What a nanobody needed to grip ribosomal protein L27

The target was 60S ribosomal protein L27 from a flowering plant: MKFLKPNKAVIVLQGRHAGRKAVIVRSYDEGTRDRPYGHCLVAGISKYPKKVIRKDSEKKTAKKSRVKAFVKLVNYNHIMPTRYTLDVDFKDVVSGSSSSNAATELFQSRDNKVTASKQIKARFEERFKTGKNRWFFSKLRF

The starting nanobody, numbered sequentially along its chain: QVQLVETGGGLVQPGGSLRLSCTASGFTSDIVYMTWYRQAPGKQRELVAVILTDDGRTNYTDSVRGRFTISRDNTKNMVYLQMNSLKPEDTAVYYCNVGGSGSWGQGTQVTVSS

Computed backbone of the complex, before any changes:
């Protein structure tokens, strides 16, 4: 799909994160063995970081910059792509095993999913601290 | 400061119709999408409908698909929800939202009762 590529920002349409913005990490247009339909891995923020100001200490800035992330396999029918992109590299999260099984292997155990979520959280926190892509890190705007 | 005002709720019989309106103001940036949510007593807020502001694409939760229509006035920051064939399970407080923001209005009560 033209609009369903890695780094595309989307709106999640179903589940506990419905109405939340996320970014496509990896697309499986042809599906996989376990999911023989178009689907993708998306990553988003479930708890947004706080506003950081110049007078904040390094310790206070780090505390305010924390996020909680979510990662989810979603059917293409359960997301709505936007015109926006977020160029954060998530290759290490998805390609820790064979490419054909990467998303399936990620969700085979809670430990794998927790590890992936921590890696995604770290990438989002690094990007937030740069000041770039503030539209993604705010509930009030896209 | 984002401000959201929902209107148009009321009491209707099953099978009836209502049109909800939402005025959104106080934005300092582009609005990319607008949504309607609803919350029934004792339940969590749920997404009902979404509309993208750039090309007008819409989507709906399955329980309202075919019965509700989200739309907006592209000359104003207003969003509407046309609600047809209303059912008792549609009873809730309805809220509009901008870009998944944390700002909420008071909502508008919709009650469907025979």
């Amino acid at each position: 799909m033209k609009f369903l590529k890695p780094n595309k920002a989307v709106i999640v349409l179903q589940g506990r994160h419905a109405g939340r913005k996320a970014v496509i990490v990896r697309s499986y247009d042809e599906g996989t063995r376990d999911r023989p339909y178009g689907h993708c891995l998306v990553a988003g923020i479930s708890k947004y970081p706080k506003k950081v100001i110049r007078k904040d200490s390094e310790k206070k800035t780090a505390k305010k910059s924390r996020v909680k992330a979510f990662v989810k396999l979603v059917n293409y029918n359960h997301i709505m792509p936007t015109r926006y992109t977020l160029d954060v590299d998530f290759k290490d999260v998805v390609s820790g095993s064979s490419s054909s099984n990467a998303a399936t292997e990620l969700f085979q155990s809670r430990d794998n999913k927790v590890t992936a979520s921590k890696q995604i959280k770290a990438r989002f926190e690094e990007r937030f601290k740069t000041g770039k892509n503030r539209w993604f890190f705010s509930k009030l705007r896209f | 400061q984002v401000q959201l005002v929902e209107t148009g709720g009321g009491l209707v019989q099953p099978g009836g119709s209502l049109r909800l309106s939402c005025t959104a103001s106080g934005f300092t940036s582009d609005i990319v999408y607008m949504t309607w949510y609803r919350q029934a007593p004792g339940k969590q807020r749920e997404l009902v409908a979404v509309i993208l502001t750039d090309d007008g694409r819409t989507n709906y939760t399955d329980s309202v698909r075919g019965r509700f229509t989200i739309s907006r006035d592209n000359t104003k920051n207003m969003v509407y929800l046309q609600m047809n064939s209303l059912k008792p399970e549609d009873t809730a407080v309805y809220y509009c939202n901008v870009g998944g923001s944390g700002s909420w209005g008071q909502g508008t009560q919709v009650t469907v009762s025979s």

All structures and binding effects described here were computed, not measured in a laboratory.

The first trial was Tyr33His/Gly99Tyr. In the nanobody's CDR1, Tyr33 lay against target Ile11 and hydrogen-bonded to the backbone of target Gly19, while Gly99 in CDR3 only grazed target Lys139. The variant was predicted to bind more weakly than its parent, the best design so far. No reliable pose emerged, and either replacement could have been responsible.

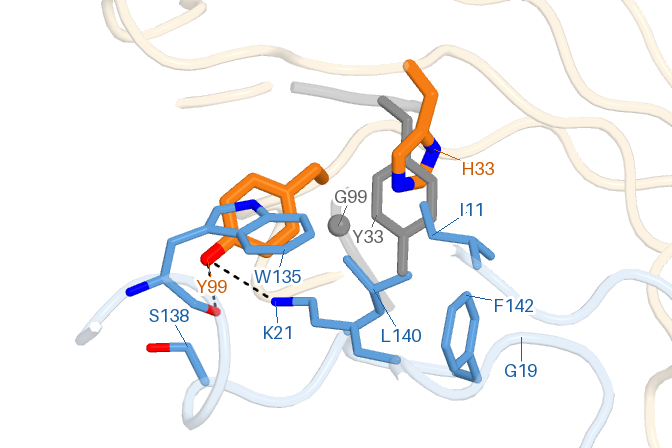
Tyr33His/Gly99Tyr near target Ile11, Gly19 and Leu140, with old side chains gray, new ones orange and target residues blue. These views use one predicted model apiece and draw its polar contacts as dashes; the text counts only contacts that most of the models share.

Val32Pro changed a CDR1 residue that rested on target Tyr84 and Phe142. Predicted binding weakened, and the pose was uncertain. Proline restricts the backbone, which may not have suited the loop in this parent.

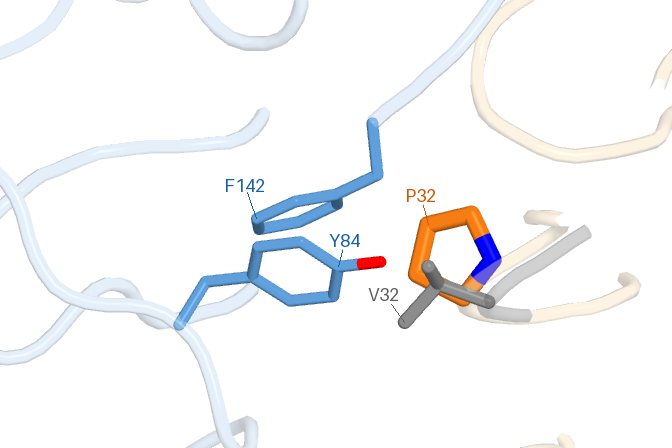
Val32Pro with target Tyr84 and Phe142.

Tyr33Ala removed the ring that met target Ile11 and the hydroxyl available to the target backbone. This variant was predicted to bind more weakly, with no dependable pose. A lone methyl group probably could do neither job.

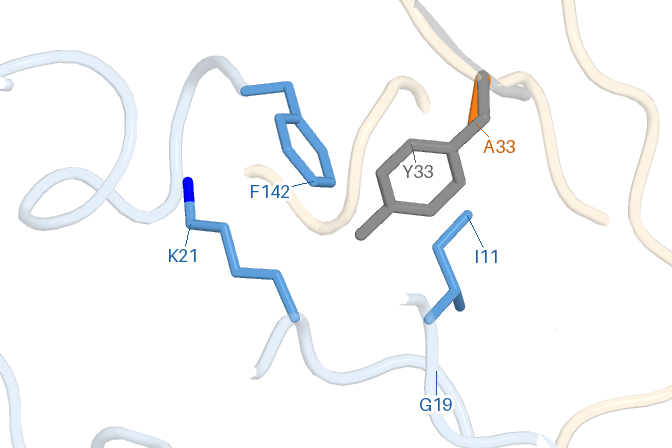
Tyr33Ala with target Ile11 and Gly19.

Tyr33Leu put a larger hydrophobic side chain in place of the same tyrosine. Binding was again predicted to be weaker, and the placement was unclear. Hydrophobic bulk alone seemed insufficient, perhaps because leucine lacks both the flat ring and the hydroxyl.

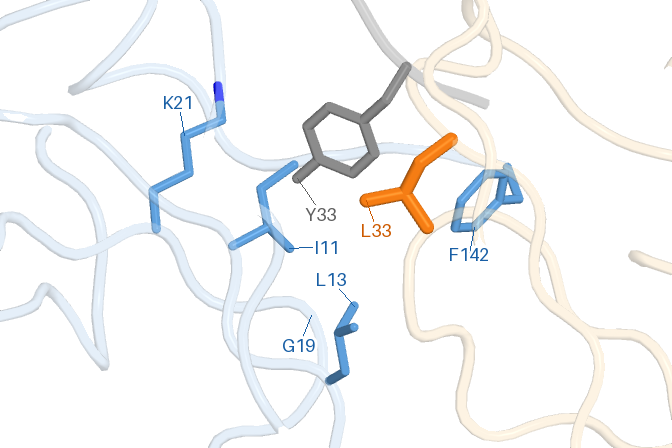
Tyr33Leu with target Ile11, Leu13 and Gly19.

Gly99Tyr/Gly102Ser replaced two CDR3 glycines that only brushed target Lys139. The pair was predicted to bind more weakly and gave no trustworthy pose. Tyrosine may have crowded position 99, though it was never tried alone.

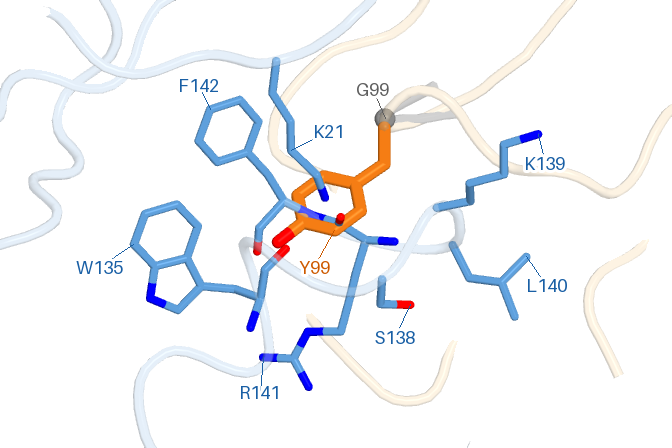
Gly99Tyr with target Lys21, Trp135 and Lys139.

Val32Ile added one carbon to the side chain touching target Tyr84 and Phe142. The variant was predicted to bind more tightly and became the parent. Ile32 kept Tyr84 but not Phe142, so the contacts did not readily explain the gain.

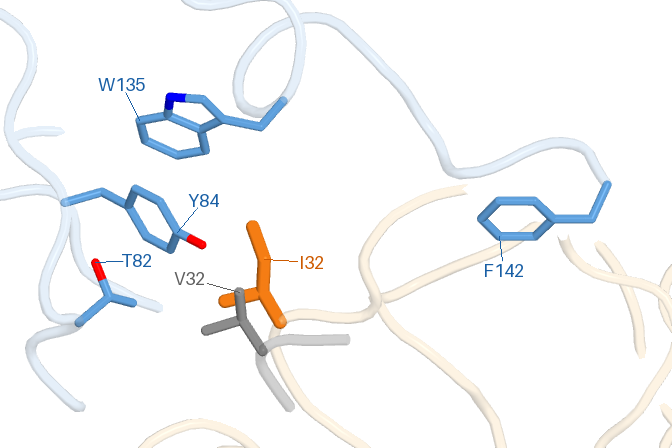
Val32Ile with target Tyr84, Trp135 and Phe142.

Next came Gly99Asn, at a glycine that now just reached target Leu140. Tighter binding was predicted, and the replacement was kept. Asn99 settled against Leu140, suggesting that a compact side chain could fill space the glycine had left empty.

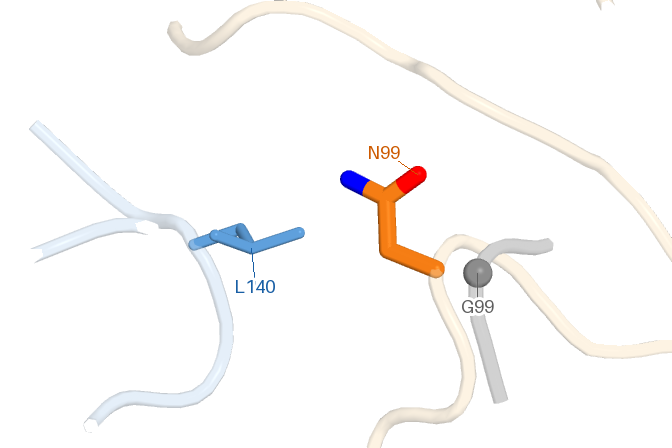
Gly99Asn with target Leu140.

Tyr33Trp/Leu52Tyr enlarged two residues. Tyr33 touched target Ile11 and bonded to the backbone at Gly19 and Lys21, and Leu52 in CDR2 leaned on target Met80. The variant was predicted to bind far more weakly, with no credible pose. Either larger ring might have been hard to accommodate.

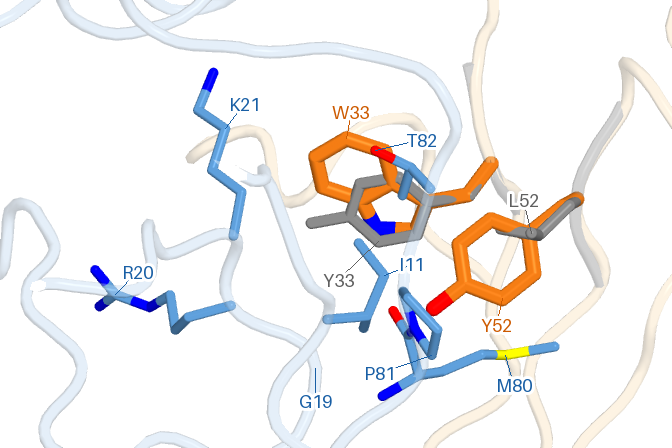
Tyr33Trp/Leu52Tyr with target Ile11, Gly19 and Met80.

Gly102Glu placed an acid where CDR3 had hardly touched target Lys139. It was predicted to bind more tightly and was carried forward. Glu102 formed a salt bridge with Lys139 and lay against target Tyr48. The backbones of nanobody Asn99 and Gly100 also gained hydrogen bonds to target Lys21 and Tyr48, respectively, and nanobody Val2 reached target Leu140. The charge pairing may have helped seat the whole loop.

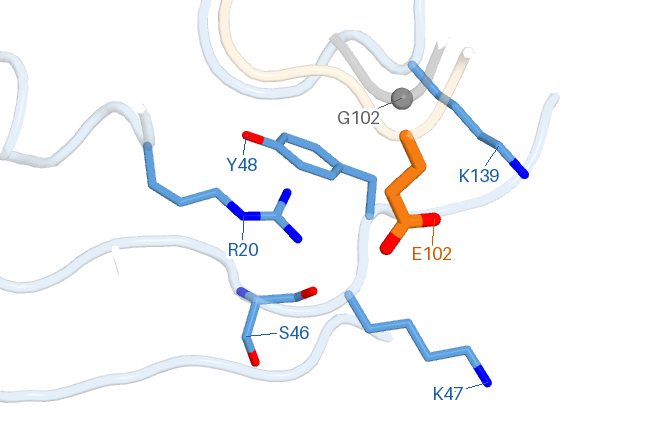
Gly102Glu with target Tyr48 and Lys139.

Gly100Asp added a second acid, at the glycine whose backbone bonded to target Tyr48. Predicted binding was about the same, so the parent stayed. Asp100 made a salt bridge with target Arg20 and a hydrogen bond to Tyr48. However, nanobody Tyr33 and Tyr37 lost their bonds to the target backbone at Lys21 and Ala18, and Glu102 lost its packing against target Lys139. Gains and losses apparently cancelled.

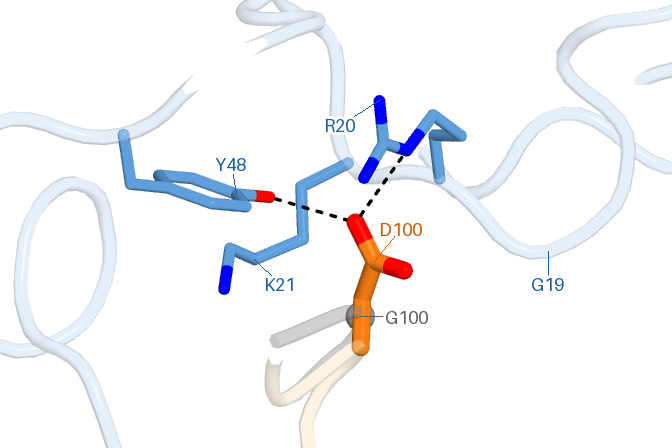
Gly100Asp with target Arg20 and Tyr48.

Ile32Lys/Tyr33Gln made two CDR1 neighbors more polar. Ile32 had sat against target Tyr84 and Trp135, and Tyr33 had touched target Ile11 and Lys21 while making its two bonds to the target backbone. Far weaker binding was predicted, without a reliable pose. Losing nonpolar packing was a plausible cause, but the two effects could not be separated.

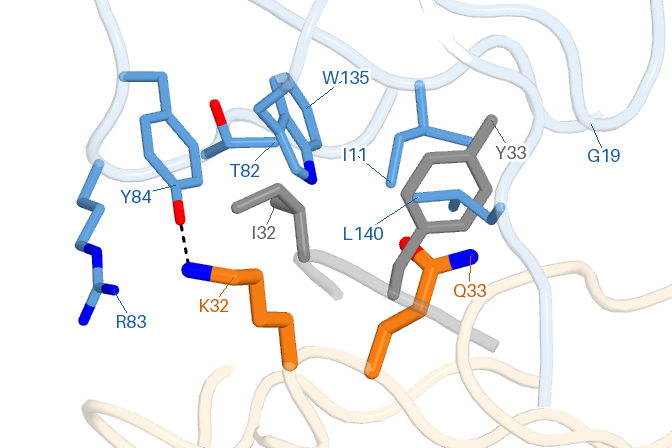
Ile32Lys/Tyr33Gln with target Ile11, Tyr84 and Trp135.

Ser29Pro replaced a CDR1 serine that hydrogen-bonded to target Ser138. Predicted binding was essentially unchanged, and the replacement was dropped. Pro29 met target Leu140, but nanobody Val98 and Ser101 lost contact with that leucine, and Glu102 lost its salt bridge. It looked like an even trade.

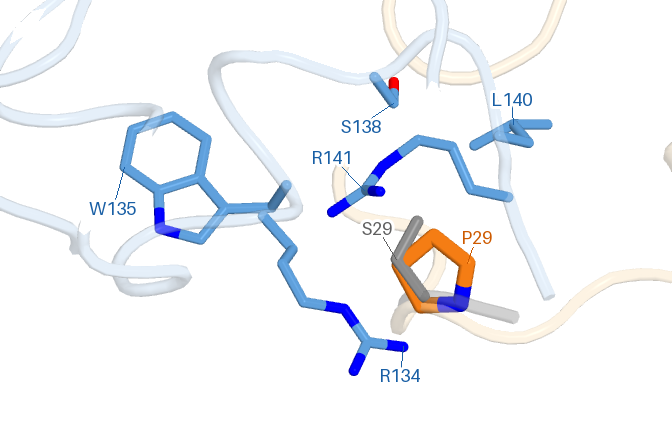
Ser29Pro with target Ser138 and Leu140.

Asn99Arg lengthened and charged the residue whose backbone bonded to target Lys21. The variant was predicted to bind far more weakly, and no convincing pose was found. Arginine was probably too long for the site, and its charge may have been unwelcome near the lysine.

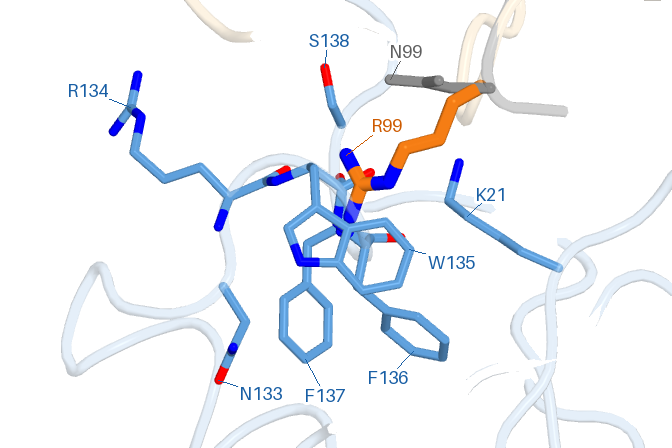
Asn99Arg with target Lys21, Trp135 and Ser138.

Gly100Ile/Ser101Asn altered the glycine bonded to target Tyr48 and the serine resting on target Leu140. The prediction was for much weaker binding. Ile100 pressed on target Gly19 and Arg20, and Asn101 kept Leu140, but position 100 no longer bonded to Tyr48. Nanobody Tyr33 and Asn99 also lost their hydrogen bonds to target Lys21, and Glu102 its packing on Tyr48. A branched hydrophobic residue may have disturbed this polar network, although Asn101 could have contributed.

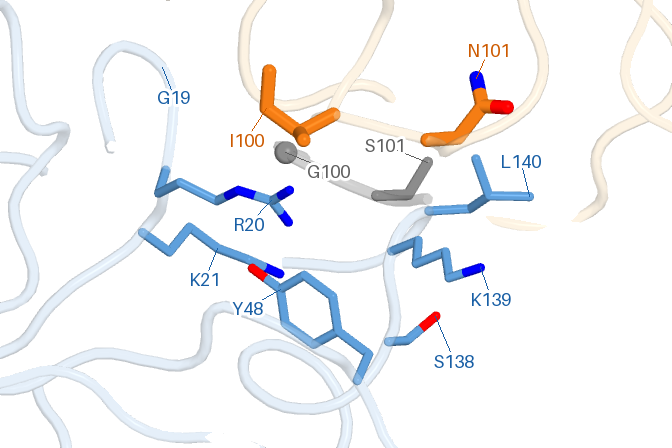
Gly100Ile/Ser101Asn with target Arg20, Tyr48 and Leu140.

Ile32Pro/Gly100Asp changed the isoleucine lying on target Tyr84 and Trp135, along with the glycine bonded to target Tyr48. The combination was predicted to bind more tightly and became the parent. Pro32 kept both aromatic contacts, while Asp100 paired with target Arg20, bonded to Tyr48 and reached target Ser138 through its backbone. Nanobody Thr28 and Ser29 gained hydrogen bonds to the backbone of target Arg141, and Asn99 gained one to target Lys21. The contacts of nanobody Val2, Tyr33 and Tyr37 with target Leu140, Lys21's backbone and Ala18's backbone, respectively, were lost. Asp100 alone had been neutral and Pro32 had hurt the starting design, so proline probably helped only alongside the remodelled CDR3.

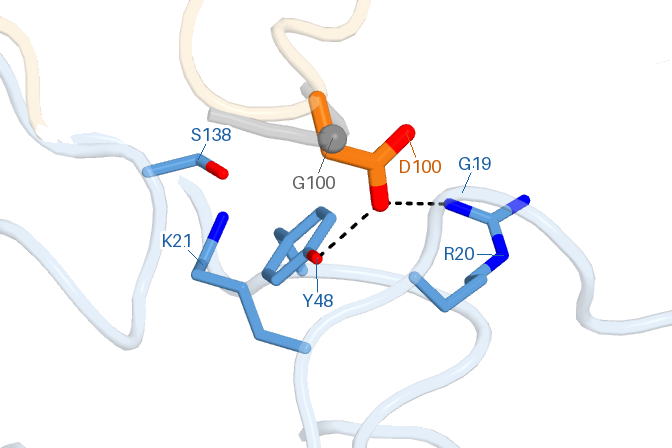
Gly100Asp with target Arg20, Tyr48 and Ser138.

That design was the best overall. It carried Val32Pro/Gly99Asn/Gly100Asp/Gly102Glu and was predicted to bind far more tightly than the start, with a confidently modelled interface.

Its sequence was: QVQLVETGGGLVQPGGSLRLSCTASGFTSDIPYMTWYRQAPGKQRELVAVILTDDGRTNYTDSVRGRFTISRDNTKNMVYLQMNSLKPEDTAVYYCNVNDSESWGQGTQVTVSS

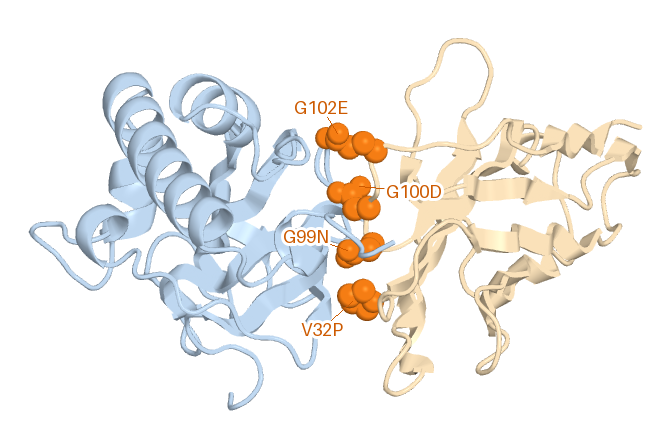
The final complex, with the target pale blue, the nanobody pale orange and side chains that differ from the start as orange spheres.

For this target, the predictions favored tyrosine at nanobody position 33, packed on target Ile11 and bonded to the Gly19 backbone. Every variant lacking it fared worse. Position 32 suited a compact nonpolar residue against target Tyr84 and Trp135, with proline depending on context. Nanobody Leu47, Val50, Leu52 and Asn59 covered the patch around target Leu13 and Met80, though none was tested alone.

In CDR3, the predictions favored a small polar residue at 99, between target Lys21 and Leu140, and acids at 100 and 102. Asp100 paired with target Arg20 but brought no gain alone, and Glu102 ended up on target Tyr48 without its earlier salt bridge. They argued against arginine at 99 and, less firmly because these came in pairs, against tyrosine at 99 or 52, lysine at 32 and isoleucine at 100.